A histidine perched on a loop, right beside a leucine, is the most distinctive residue of this site on a restriction endonuclease from Slackia. The site also takes in a second histidine on a helix and a strand carrying a tryptophan and a lysine. Facing it is a 91-residue minibinder that makes contact through two helices and the loop between them.

Target sequence: MNDISIIAQGDGILGALSNGDERAPSVGMPFPTTIVLHEDIVVAGTTHIADLDRILENVEFPVQASFVRDPDNLHDKWAIKVMLGDRRIGFVPCDVNEVLARLMDGGKMITATVFEKEQLGRWTKLHMEVKLVD

Starting binder: GEEREGMTLAEMEEELEELEELLDEIKAALRDELIWMSKFVRNNPGKIGTAQYKETYALPKESYEDILEAYEETLREYERLKERVERRRRQ

Computed backbone of the complex, before any changes:
Amino acid sequence: MNDISIIAQGDGILGALSNGDERAPSVGMPFPTTIVLHEDIVVAGTTHIADLDRILENVEFPVQASFVRDPDNLHDKWAIKVMLGDRRIGFVPCDVNEVLARLMDGGKMITATVFEKEQLGRWTKLHMEVKLVD
Amino acid sequence: GEEREGMTLAEMEEELEELEELLDEIKAALRDELIWMSKFVRNNPGKIGTAQYKETYALPKESYEDILEAYEETLREYERLKERVERRRRQ
């Protein structure tokens, strides 16, 4: 097979497209169905959710969560709500949210799986895995 | 939690490492709360003293205090276990 692997060429398919090449071989090349962006990050701001205990009462982990952009957030224009159904359980942490927000604003689908809960006094610590879905 | 009698030195050392990791995670959560509070001030000049500011700031402060409590308790557990490990290593 040709040595023009995406891994070996750095920018790979995107580089070929940006150089004006006709449809590069990317059309037939396999891509991962998901890419893990963060294996374990903690949902921020869970202490801000007054009914969190009730929201989580019958939840079995792991559970799928969704991200909803919150660009008008008074604290942070990069804010991303972490949602369990229609209920907010927190936010993506500030130190990682800009990249994820830019990807979402660019149309990429990003999913989260909340896989662990730890109770540390009044702080409910929720662990999530974050994936880019292609 | 309480120390468990009968733990081996290796088990105590492993738990100490887990507490160190937990302390680092709690510090990251505290830092995130402080960043949220500082971003509010930066992004909303001239709103200090308003009702909206007080309401918005009070929630992150309360959250910070709850997480800080978890840090302090975890630190006490860490320090107690560390002292036990050091004593066992001298035996």

Every structure here, and every gain, loss or lack of change, is estimated by computation rather than measured. Each mutant is built on the current lead and compared with it. Swaps are always in the binder, and target residues are identified as such.

## Mutant 1: positions 36 and 40

With W36->Q/F40->L, the modelled interface deteriorates. Both aromatics sit on helix 1, where W36 lies against target N73, H75, F91 and C94, and F40 covers target L74 and H75. The mutant cannot be placed reliably, so its contacts are unknown. Lost ring surface is a plausible cause, though neither swap can be singled out.

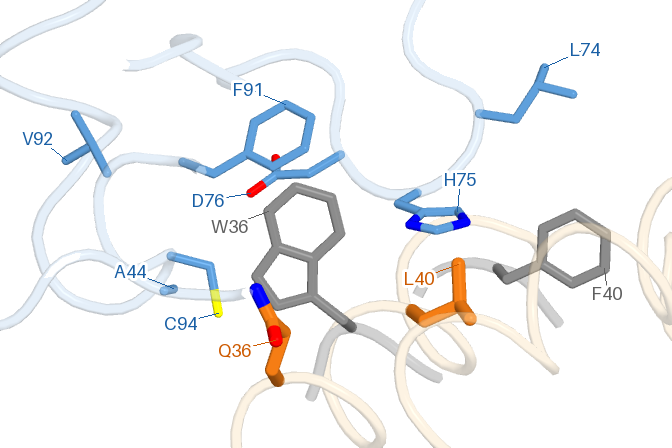
W36->Q/F40->L near target L74, H75, F91 and C94, with old side chains in gray, new ones in orange and target residues in blue. In every panel, a dashed line is a polar contact in that particular model; the text follows the consensus of the predictions, so the two can differ.

## Mutant 2: positions 32 and 60

D32->W/P60->D is predicted to be highly advantageous, and becomes the current lead. On helix 1, D32 touches target P93 and C94 and hydrogen-bonds to the latter's backbone, but sits near the like charge of target D95. Tryptophan gives up that bond, removes the repulsion and extends the packing to target A44 and G45.

On helix 2, P60 rests on target H48, whereas aspartate contacts and hydrogen-bonds to target H75. W36 also gains a bond to that histidine and contact with target D76. Broader packing, new hydrogen bonds and removing a helical proline could all contribute.

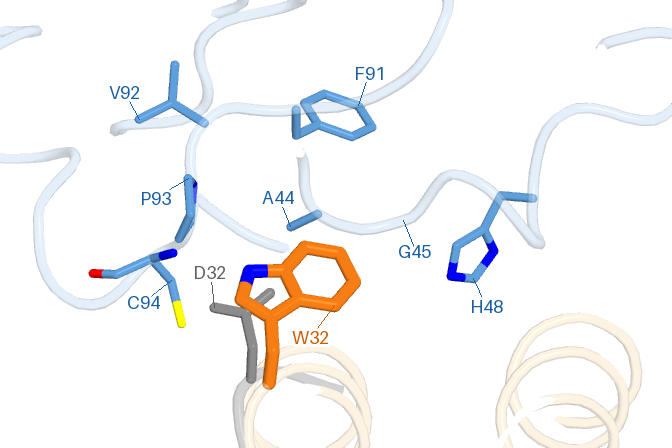
D32->W among target A44, G45, P93 and C94.

## Mutant 3: positions 22 and 44

L22->F/N44->H makes the modelled interaction much weaker. On helix 1, phenylalanine keeps leucine's contact with target L120 and reaches target K125. In the loop, histidine retains the bond to the backbone of target L74 and adds packing there. These contacts do not explain the loss.

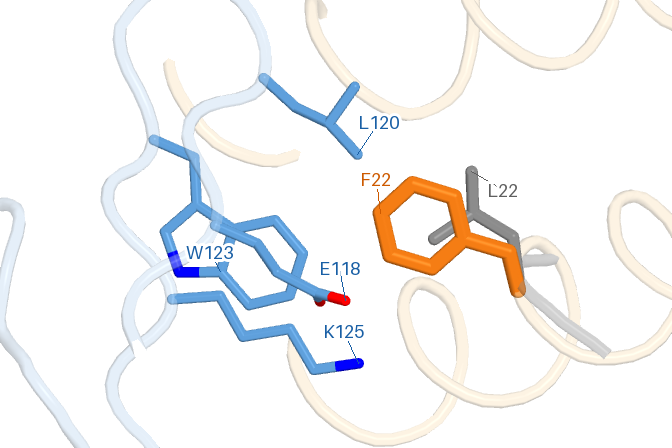
L22->F beside target L120, W123 and K125.

## Mutant 4: positions 60 and 69

The pair D60->N/E69->D is predicted to be damaging. Asparagine still hydrogen-bonds to target H75 but no longer nestles against it. Further along helix 2, shortening E69 removes a glancing contact with target R122. A charged partner may suit the histidine better, but the second swap clouds that inference.

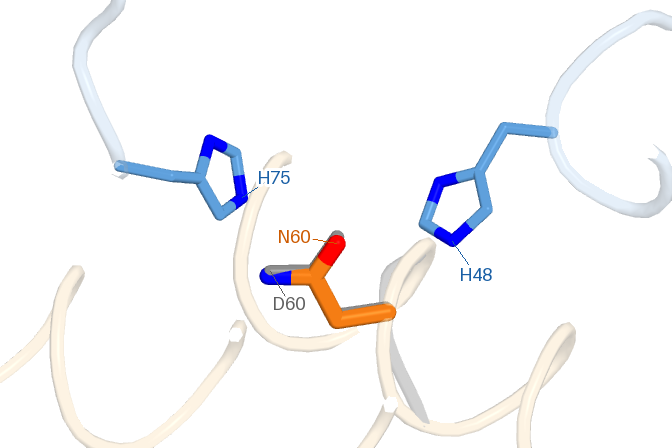
D60->N with target H48 and H75.

## Mutant 5: positions 33 and 66

After E33->Q/D66->N, the modelled interaction gets weaker. E33 on helix 1 hydrogen-bonds to target H48, which glutamine only grazes. On helix 2, N66 stays against target R122 and adds a hydrogen bond, while D60 gains one to target H48. The new bonds apparently fail to make up for neutralizing acids that face histidine and arginine.

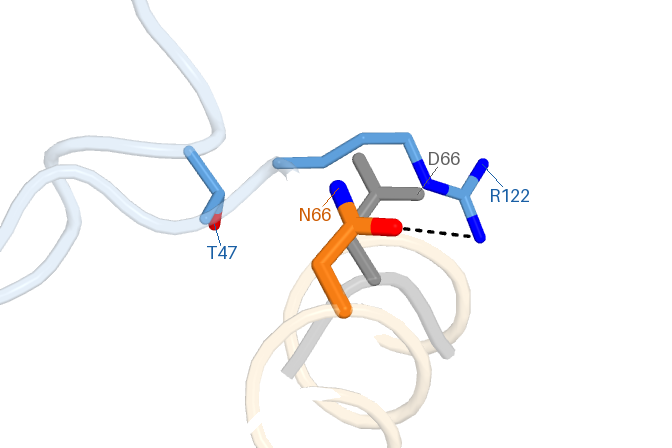
D66->N next to target T47 and R122.

## Mutant 6: position 44

N44->D alone is predicted to be damaging. The loop asparagine hydrogen-bonds to the backbone of target L74, while aspartate makes no lasting contact. The likely reason is that an amide can donate a hydrogen bond to a backbone carbonyl and a carboxylate cannot.

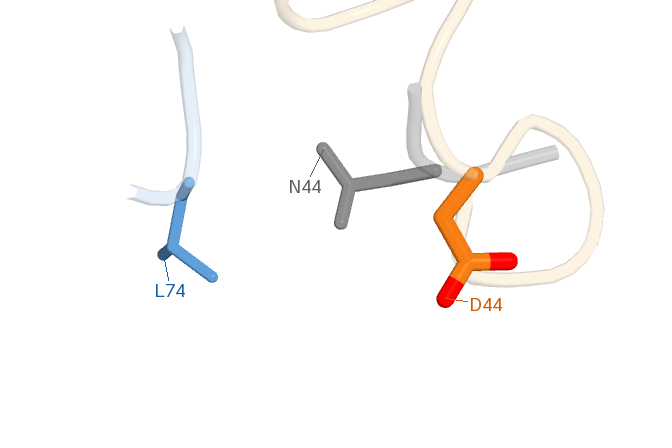
N44->D beside target L74.

## Mutant 7: positions 40 and 52

With F40->K/Q52->N, the modelled interface deteriorates sharply. Lysine keeps contact with target H75 but leaves target L74, and N52 on helix 2 loses glutamine's faint touch on that leucine. D60 also stops packing against target H75, and S63 loses its bond to target H48. A flexible, charged chain is probably a poor cover for the leucine.

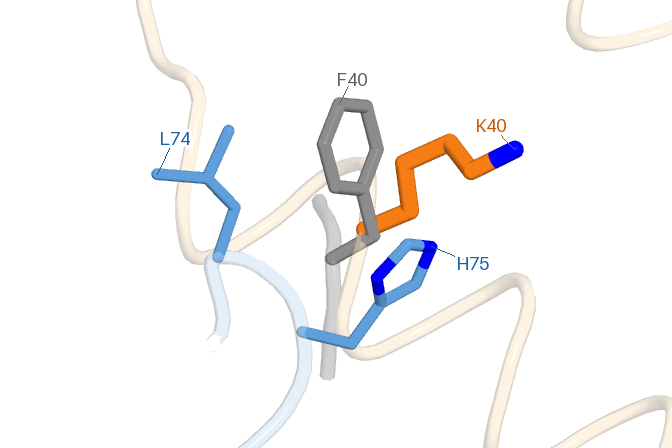
F40->K facing target L74 and H75.

## Mutant 8: position 36

W36->T is predicted to be severely damaging. In the current lead, the indole hydrogen-bonds to target H75 and fits against target H75, D76 and F91. With threonine, no dependable binding arrangement emerges. This single swap isolates the importance of W36, presumably because a small, branched residue cannot span the same surface.

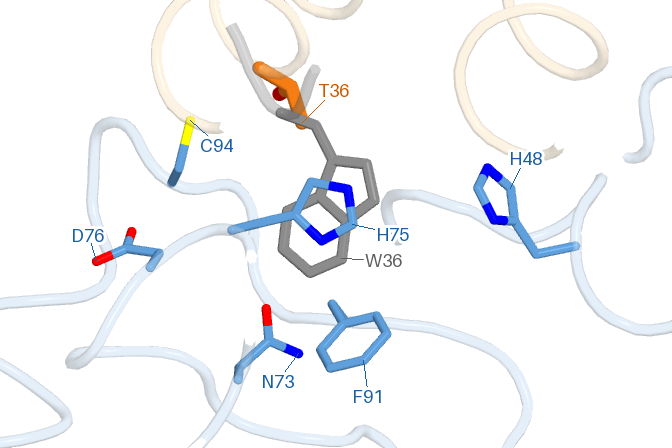
W36->T amid target N73, H75, D76 and F91.

## Mutant 9: position 63

S63->E is predicted to be tolerated, and the current lead stays. Serine on helix 2 hydrogen-bonds to target H48 and the backbone of target T47. Glutamate lies along target G45, T47 and H48, with a backbone-mediated bond to the histidine. The exchange looks roughly even.

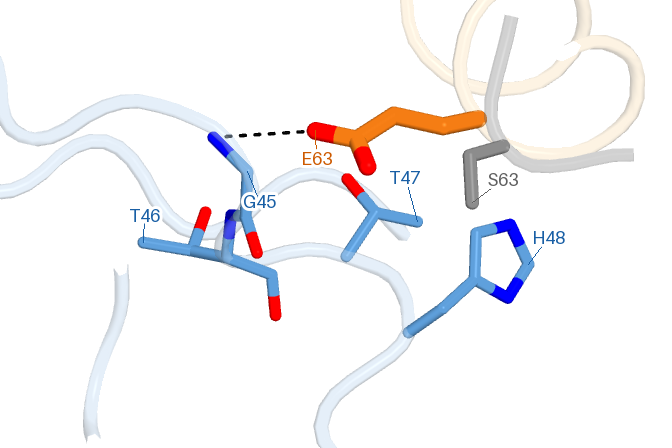
S63->E alongside target G45, T47 and H48.

## Mutant 10: positions 22 and 43

L22->P/N43->Q leaves the modelled interaction far weaker. Proline loses contact with target L120. At the other end of helix 1, glutamine forfeits the bond from N43 to the backbone of target H75 and merely brushes that loop. I35, W36 and A70 lose packing too, which would fit proline distorting the helix, although either swap could be responsible.

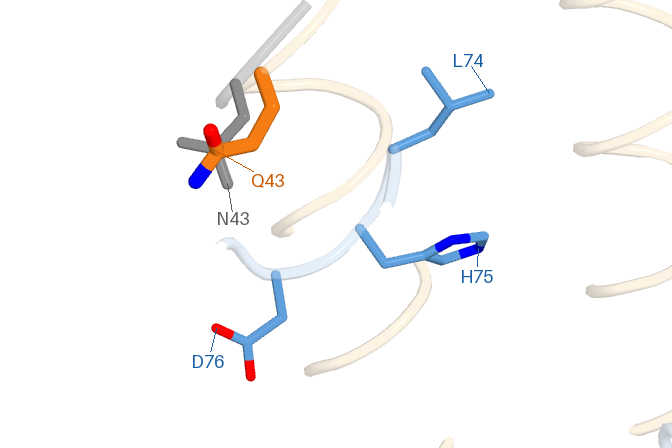
N43->Q near target L74, H75 and D76.

## Mutant 11: positions 25 and 33

For E25->K/E33->Q, the prediction is heavy damage. E25 on helix 1 forms a salt bridge with target K125, and lysine replaces it with a marginal contact between like charges. Q33 again loses the bond to target H48, and contacts shift elsewhere. The drop exceeds that of mutant 5, hinting that the charge reversal is costly without isolating it.

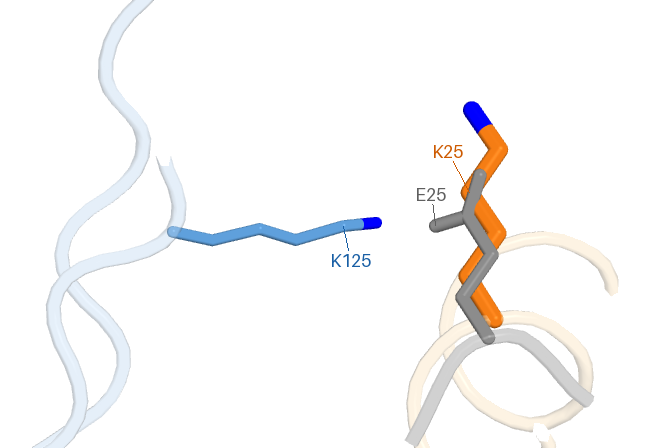
E25->K opposite target K125.

## Mutant 12: positions 40 and 67

Under F40->D/I67->T, the modelled interface deteriorates greatly. F40 covers target L74 and H75, while I67 on helix 2 meets target T47 and W123. The mutant's placement is too uncertain to read contacts from. Making both residues smaller and more polar probably strips hydrophobic support from both helices.

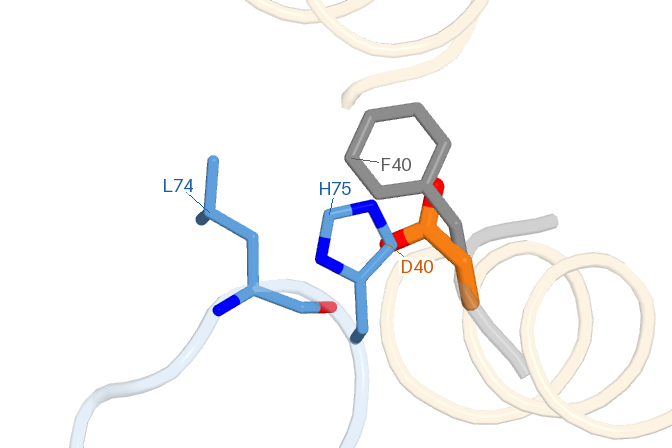
F40->D by target L74 and H75.

## Mutant 13: positions 40 and 44

F40->Q/N44->Y is predicted to be very damaging. Both new residues touch target L74, but glutamine loses target H75 and tyrosine lacks asparagine's backbone bond. W36 and D60 also shed packing against this target loop. Simply touching the leucine seems insufficient.

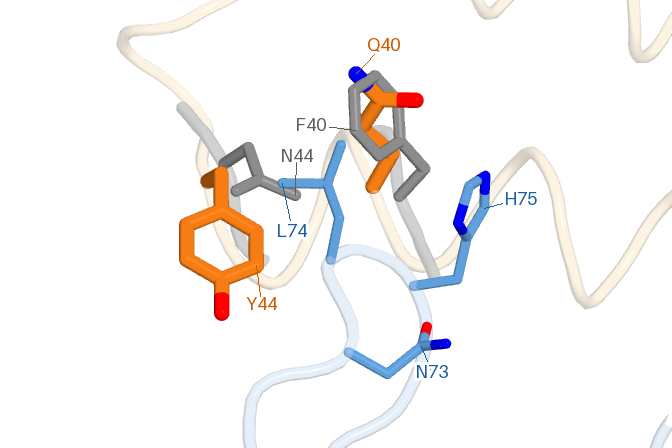
F40->Q/N44->Y around target N73, L74 and H75.

## Mutant 14: position 59

With L59->E, the modelled interface improves, and the swap joins the current lead. Leucine on helix 2 has no persistent target contact, and glutamate only skims target H48. Meanwhile W32 gains packing with target F91, and D60 loses its packing with target H75. An acid near the histidine may help, but so faint a contact leaves the cause uncertain.

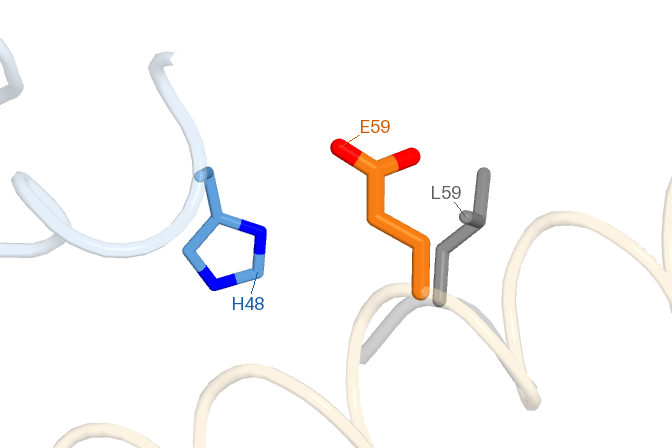
L59->E near target H48.

## Mutant 15: positions 25 and 70

E25->D/A70->V makes the modelled interaction stronger, and both swaps are carried forward. Aspartate preserves the salt bridge to target K125, and valine on helix 2 meets target L120 and W123 just as alanine does. With the partners unchanged, the gain might come from fuller hydrophobic packing, a less flexible acid, or both.

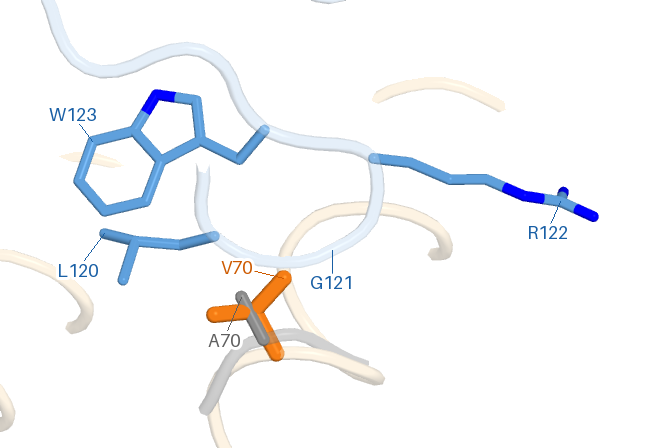
A70->V beside target L120 and W123.

## Mutant 16: position 63

S63->G leaves the modelled interface about as good as before, and is not kept. Serine bonds to target T47 and leans on target H48. Glycine loses the latter contact but has a backbone-mediated bond to the threonine, which D66 now touches too. The serine side chain appears dispensable.

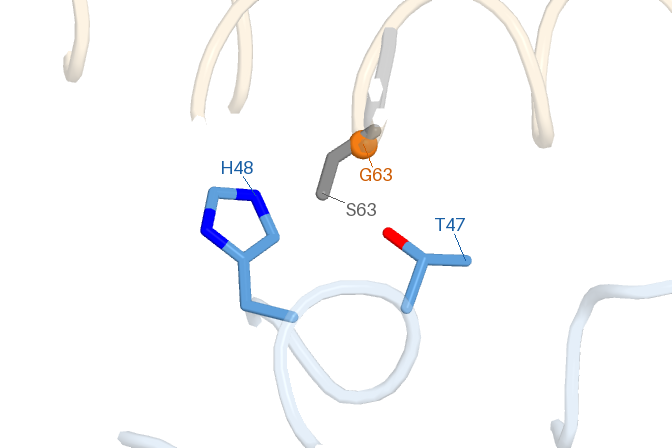
S63->G with target T47 and H48.

## Mutant 17: positions 47 and 63

K47->L/S63->G is predicted to be tolerated, without displacing the current lead. In the binder's loop, K47 makes no stable target contact, and leucine only grazes target L74. Glycine behaves as it does alone, so the added hydrophobic group seems too peripheral to matter.

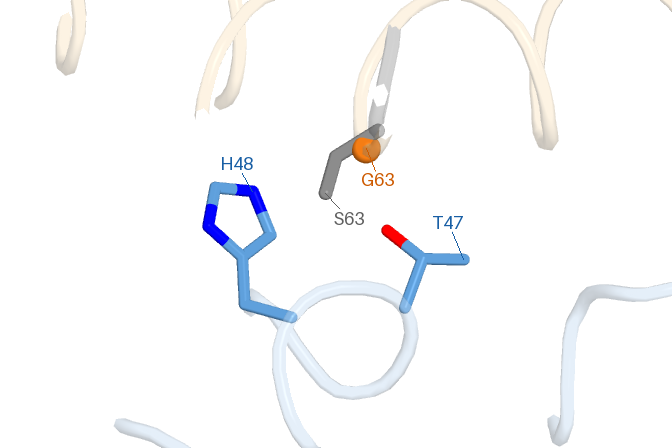
S63->G in the double mutant, next to target T47 and H48.

## The resulting design

The best design overall is mutant 15, which carries E25->D/D32->W/L59->E/P60->D/A70->V. Its interface is confidently modelled and predicted to be far better than the starting one.

Final binder: GEEREGMTLAEMEEELEELEELLDDIKAALRWELIWMSKFVRNNPGKIGTAQYKETYAEDKESYEDILEVYEETLREYERLKERVERRRRQ

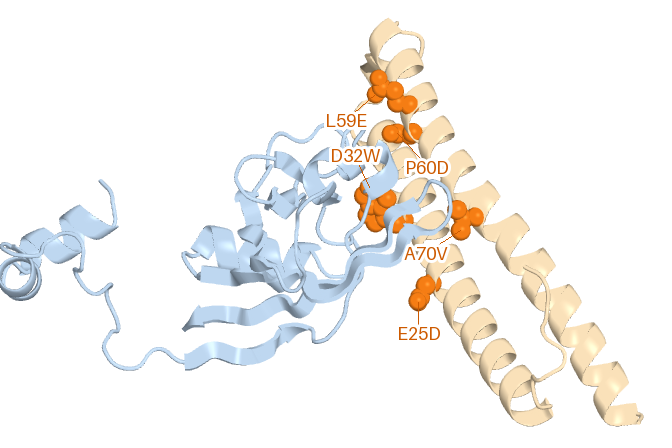
The whole final complex, with the target in pale blue, the binder in pale orange and side chains that differ from the start as orange spheres.

The predictions favor an aromatic face on helix 1: W32 over target A44, G45, F91, P93 and C94, W36 against target H75 and F91, and F40 on target L74 and H75. Only W36 among these is tested alone. Beside them, short amides at 43 and 44 suit the backbone of the target loop.

Acids are favored opposite the target's basic residues and histidines: D25 at target K125, E33 and more loosely E59 at target H48, D60 at target H75, and D66 at target R122. Aliphatic residues at 22, 67 and 70 cover the patch around target L120 and W123. Much of this rests on paired swaps, while position 63 accepts serine, glutamate or glycine individually.

The predictions argue against shrinking W36 or putting an acid at 44. With less certainty about the individual swaps, they also disfavor a small or polar residue at 40, a positive charge at 25, neutralizing the interface acids, and proline within helix 1.